Side-chain substitutions in a nanobody designed against an acetyltransferase

The target is an acetyltransferase: MDATVGLFPPFTSDFGRSIRFGRNVFINSGCRFQDQGGLTIGDGALIGHNTVIATLNHAMDPARRADLEPAPVVIGKDVWIGSNSTVTPGVTIGDGAVIGAGSVVTRDIPAGTAAVGSPARVVREVLPG

The starting nanobody, numbered sequentially rather than by an antibody scheme: EVQLVESGGGLVKPGGSLRLSCAASGFPFSFFLMAWFRQAPGKEREFVSAIWRSGSTRYARSVKGRFTISRDNAKNSLYLQMNSLRAEDTAVYYCAAIWLIETSSGLTFIYYWGQGTLVTVSS

Folding the sequences together gives this model.
Amino acid sequence: MDATVGLFPPFTSDFGRSIRFGRNVFINSGCRFQDQGGLTIGDGALIGHNTVIATLNHAMDPARRADLEPAPVVIGKDVWIGSNSTVTPGVTIGDGAVIGAGSVVTRDIPAGTAAVGSPARVVREVLPG
Amino acid sequence: EVQLVESGGGLVKPGGSLRLSCAASGFPFSFFLMAWFRQAPGKEREFVSAIWRSGSTRYARSVKGRFTISRDNAKNSLYLQMNSLRAEDTAVYYCAAIWLIETSSGLTFIYYWGQGTLVTVSS
């Protein structure tokens, strides 16, 4: 892990070896990252307390429910994720995006936008145009 | 208490250069999105440039290629190098720190502003 990463306990990950951290990443306490499906966290990202990131899906077919399907998550550079948020498998959060506290992110979030809610929806751009 | 103090403005001829500085205090500077805005007489305040925590930058189209934003986190300072200045760059330039807050009505961006420094580009 790059020496510029700030990681505050308690923190858990399922394997810990499938996370790619950029420089100057700050992860607040209580975060839980499922990283078996692949997780990249870009330079300067700020991840608030108690954030959950999932990277594996179970099959929709009950007869195959034990099958795990990897769906990597990408957290872009300078992304700010508010506390108590969940990021679901396969999501890309674009550079400079902001996720409001308590959000459930089920779809990609465009770079430079702010999204809130469960499910999260884009509500504005971070900087005026 | 948040304070942003700009300096470096002045009178300069077209084609000239100026370097603006912004000294910041009262907040954890290195965590903040920092920006320059400007306001010409009779016009709305407009975005000039921003620099994120990672060092990534964004520029308004009208200044891209001529202006360079930078920050020095050790000195809590924000800078704007302005080259190839034009008459339309005449404005009061404001340093801004952009704070994100969560309210009952959603995400809100709070801007902390400096007092501004005047740049006049004139023959």

All structures and effects here are computed predictions, untested by experiment.

What happens when the binder's CDR2 loop takes R to V at position 53 and S to K at position 54?

Result: The predicted effect is strongly negative, so the starting design stays. Originally, R53 hydrogen-bonds to the backbone of target N24 and G44, and S54 to target D78. The variant has no reliable modelled placement, and the two effects cannot be separated.

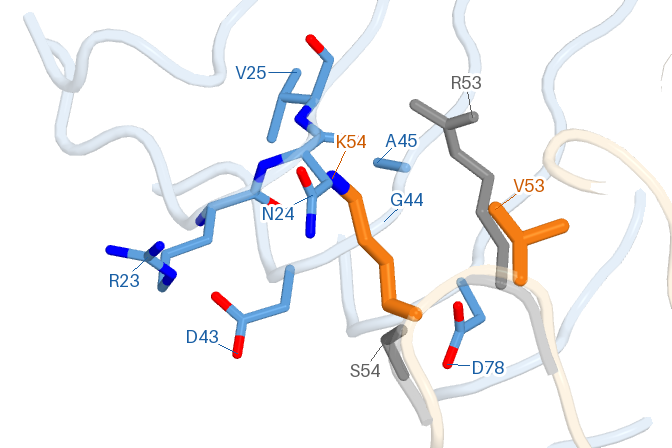
R to V at position 53 and S to K at position 54, overlaid on the earlier pose, with old side chains gray, new ones orange and target residues, including N24, G44 and D78, blue. Only one of the repeated predictions is pictured each time, with dashes for its possible hydrogen bonds; some don't hold up in repeat predictions, and the text doesn't count them.

What does W to L at position 52 do in the same loop?

Result: It is predicted to destabilize the complex severely. W52 rests against target D78 and L127, while the leucine variant cannot be placed with confidence. A broad aromatic ring may be needed here.

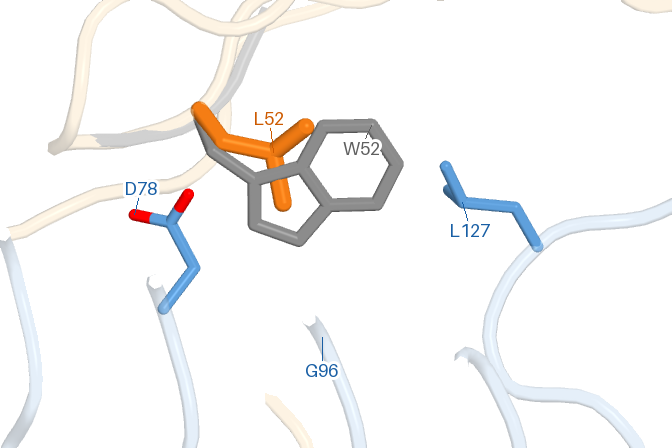
W to L at position 52, beside target D78, G96 and L127.

How does CDR1 respond to F to I at position 31?

Result: The predicted effect is negative. F31 lies against target F26 and L46, but isoleucine only grazes L46, probably for lack of reach. Binder F37 also loses contact with target P128.

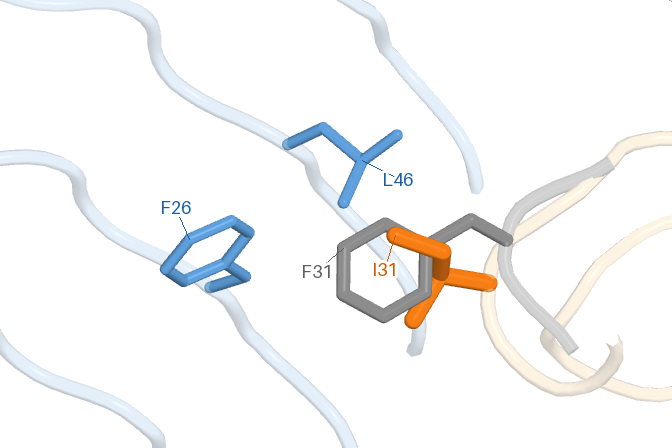
F to I at position 31, with target F26 and L46.

What about S to R at position 54 alone?

Result: A large destabilization is predicted, and the binding geometry becomes uncertain. Serine fits against target D43 and hydrogen-bonds to D78. Arginine's charge would complement both, so its bulk is the likelier problem.

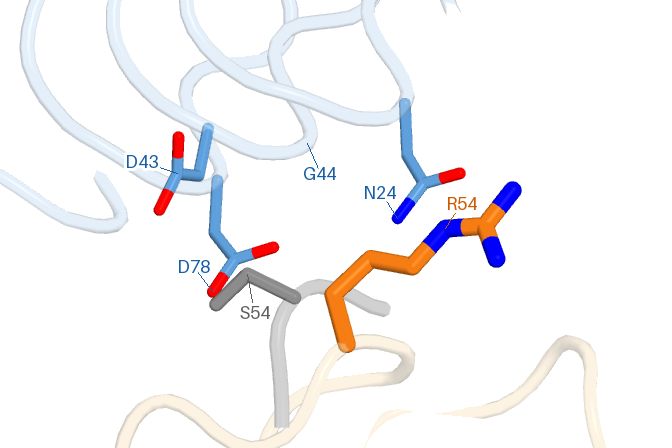
S to R at position 54, near target D43 and D78.

In CDR3, what follows from I to L at position 98 with Y to L at position 111?

Result: The predicted effect is strongly negative, with no dependable model of the complex. I98 only brushes target L127, as Y111 does target V126 and P128. Such light contacts do not explain the loss.

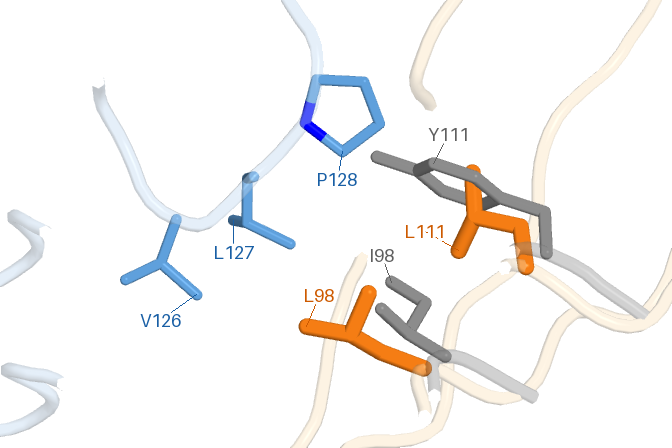
I to L at position 98 and Y to L at position 111, near target V126, L127 and P128.

How does F to Y at position 31 fare with S to N at position 54?

Result: The pair is predicted to destabilize the complex greatly, leaving its arrangement unresolved. Tyrosine adds a hydroxyl where F31 meets the target's hydrophobic F26 and L46, and asparagine enlarges the residue bonded to target D78. Either could be responsible.

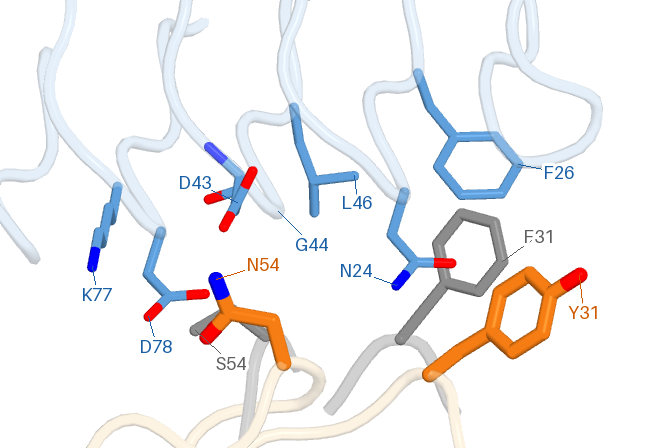
F to Y at position 31 and S to N at position 54, with target F26, L46, D43 and D78.

What if CDR3 takes L to P at position 100 and F to V at position 109?

Result: The predicted effect is about neutral, and neither is kept. Proline retains leucine's contacts with target W80 and V98. Valine still meets target R124 but gives up A114 and V126, and binder A50 loses target L127.

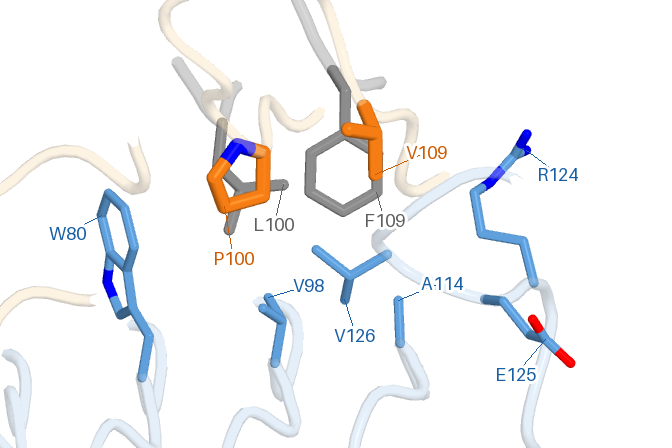
L to P at position 100 and F to V at position 109, with target W80, V98, A114, R124 and V126.

Does L to V at position 33, in CDR1, make a difference?

Result: It is predicted to destabilize the complex, so the starting design remains the best design so far. L33 lightly touches target V126 and L127, whereas the shorter valine makes no lasting contact. Even this marginal packing may count.

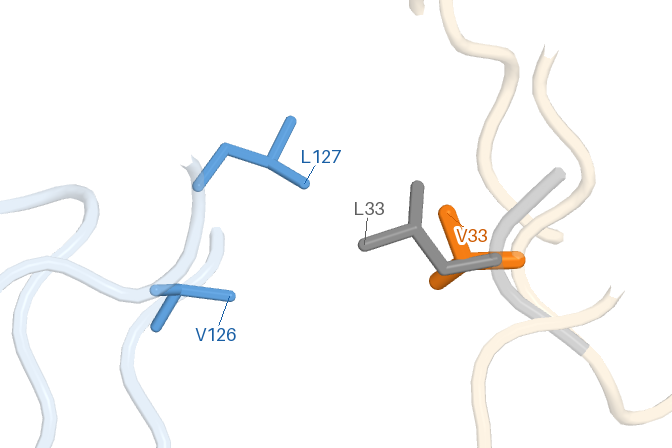
L to V at position 33, beside target V126 and L127.

What comes of E to M at position 102 with G to S at position 106, both in CDR3?

Result: The predicted effect is positive, making this the best design so far. Methionine trades glutamate's hydrogen bond to the backbone of target A101 for packing against W80, G82 and G100. Serine skims target V116, where glycine had no steady contact. Either substitution could supply the gain.

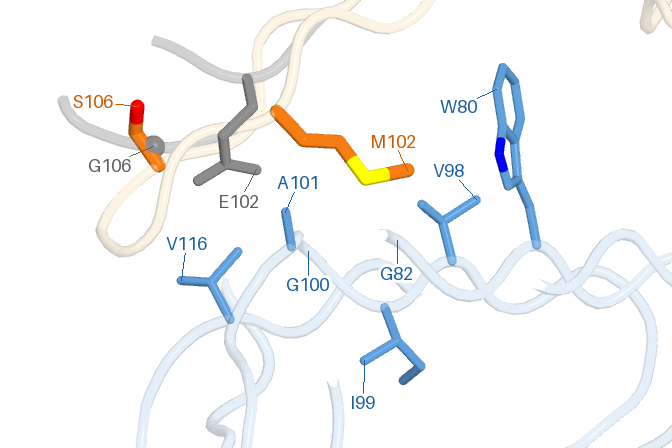
E to M at position 102 and G to S at position 106, with target W80, G82, G100, A101 and V116.

On that design, how do W to Y at position 52 and L to V at position 107 perform?

Result: Together they are predicted to stabilize the complex, and both carry forward. Tyrosine keeps an aromatic ring against target D78 and L127. In CDR3, valine covers the same hydrophobic target residues as leucine: V98, A114 and V116. Binder S56 loses a hydrogen bond to target D78, so the contacts leave the improvement unexplained.

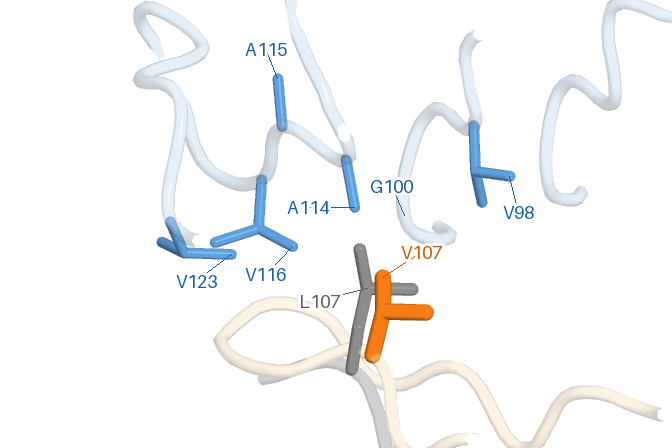
L to V at position 107, with target V98, A114 and V116.

What is the effect of R to Y at position 53 with S to N at position 54?

Result: The prediction is strongly negative relative to the best design so far, and no trustworthy placement emerges. The pair plausibly disrupts the hydrogen bonds from R53 and S54 to target N24, G44 and D78.

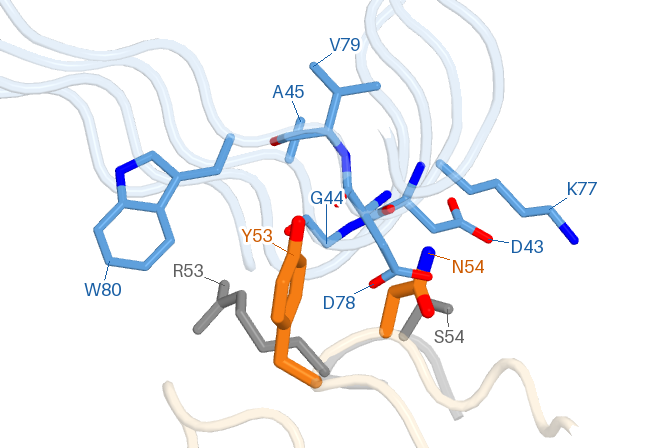
R to Y at position 53 and S to N at position 54, overlaid on the earlier pose near target D43, G44 and D78.

What happens on going back from M to E at position 102?

Result: Predicted stability is essentially unchanged, and methionine stays. Glutamate leaves target W80 but hydrogen-bonds to S83, while binder F109 gains target V98. Polar and hydrophobic contacts seem interchangeable here, hinting that S106 contributed to the earlier gain, though the surrounding design has since changed.

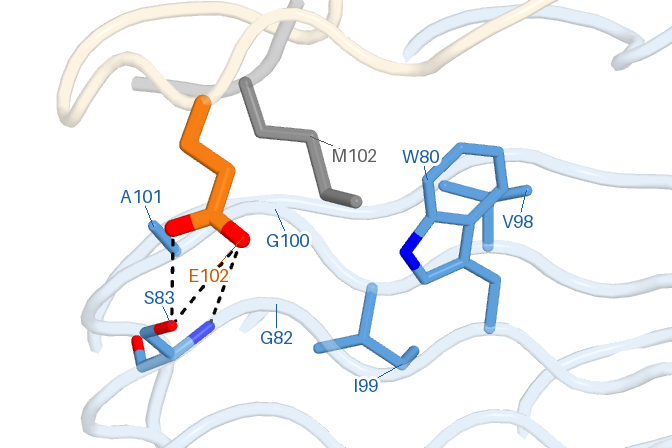
M to E at position 102, with target W80, G82, S83 and A101.

How about S to D at position 105 and S to N at position 106?

Result: The predicted effect is roughly neutral, and neither is adopted. Aspartate, like serine, only grazes target V116. Asparagine swaps a similarly light touch for a hydrogen bond to target R124, which may do little more than replace bonds to water.

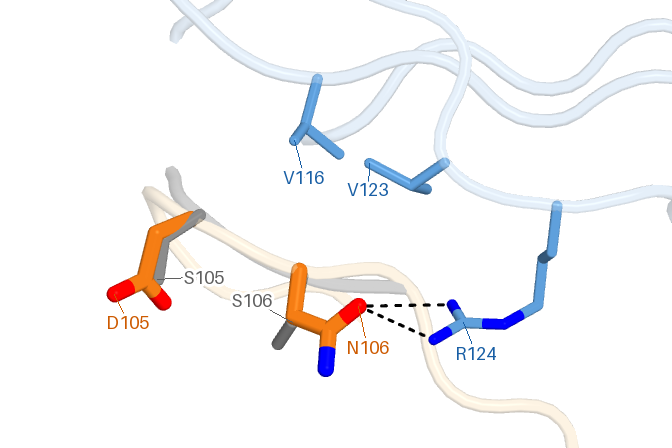
S to D at position 105 and S to N at position 106, near target V116, V123 and R124.

Where do R to S at position 53 and F to Y at position 109 lead?

Result: They are predicted to destabilize the complex sharply, and the variant's contacts cannot be assigned. Serine is probably too short to replace arginine's bonds to the target backbone. Tyrosine adds a polar group where F109 meets target A114, R124 and V126, which may also carry a cost.

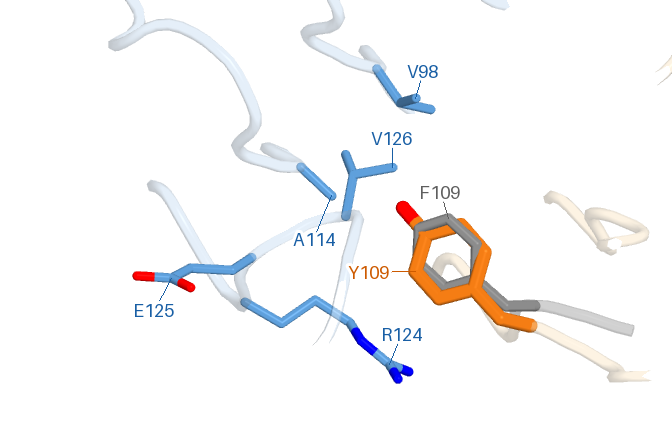
F to Y at position 109, with target A114, R124 and V126.

What do S to I at position 54 and F to M at position 109 do together?

Result: The predicted effect is large and negative. Isoleucine sits against target N24, D43 and G44, but the hydrogen bonds to D78 are gone. Methionine keeps target R124 and V126 while losing A114. Both losses may matter.

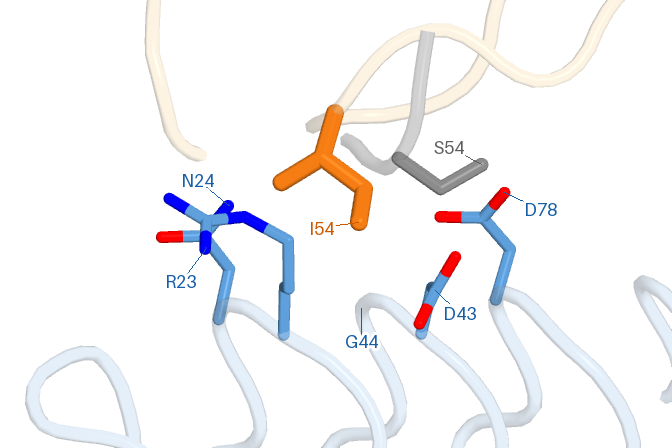
S to I at position 54, with target N24, D43, G44 and D78.

What does L to P at position 100 do by itself?

Result: It is predicted to stabilize the complex and is kept. Proline stays against target W80 and lets go of V98, which binder F109 now reaches. Its rigid ring may help shape CDR3. The earlier neutral pairing could reflect a cost of valine at position 109, although that design also differed elsewhere.

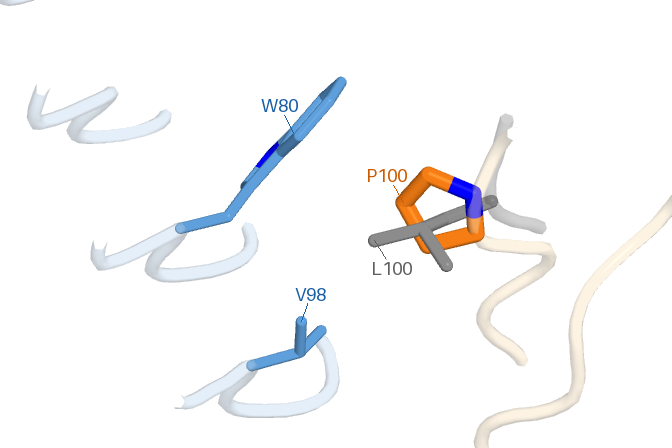
L to P at position 100, beside target W80 and V98.

The best design overall carries Y52, P100, M102, S106 and V107, and is predicted to form a far more stable complex than the start: EVQLVESGGGLVKPGGSLRLSCAASGFPFSFFLMAWFRQAPGKEREFVSAIYRSGSTRYARSVKGRFTISRDNAKNSLYLQMNSLRAEDTAVYYCAAIWPIMTSSSVTFIYYWGQGTLVTVSS

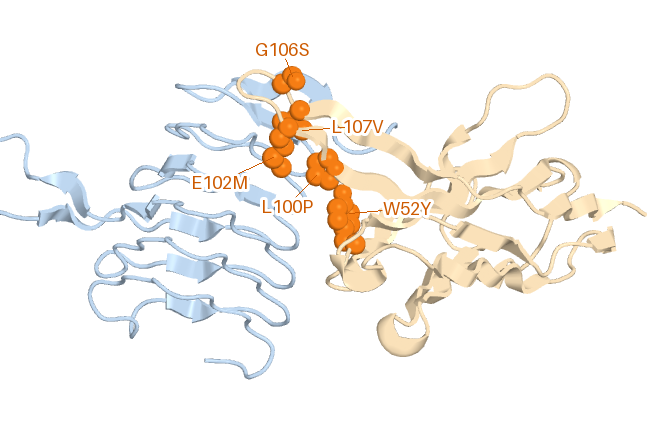
The whole final complex, with the target pale blue, the binder pale orange and side chains that differ from the start as orange spheres.

Against this target, the predictions favor a polar anchor in CDR2: a long arginine at binder position 53 to reach the backbone of target N24 and G44, and a small serine at 54 to hydrogen-bond with target D78. Every variant altering either fares far worse, though only position 54 is changed alone.

Around that anchor, they favor aromatic and hydrophobic packing. Binder F31 covers target F26 and L46, an aromatic ring at 52 joins binder L33 against target L127, and binder P100 meets target W80. Binder V107 and F109 share the target patch of V98, A114 and R124. Position 102 accepts methionine or glutamate, and 105 and 106 tolerate small polar residues.

The predictions argue against enlarging the side chain at binder position 54, removing the rings at 31 or 52, shortening L33, or replacing I98 and Y111 together with leucines, however peripheral those two look.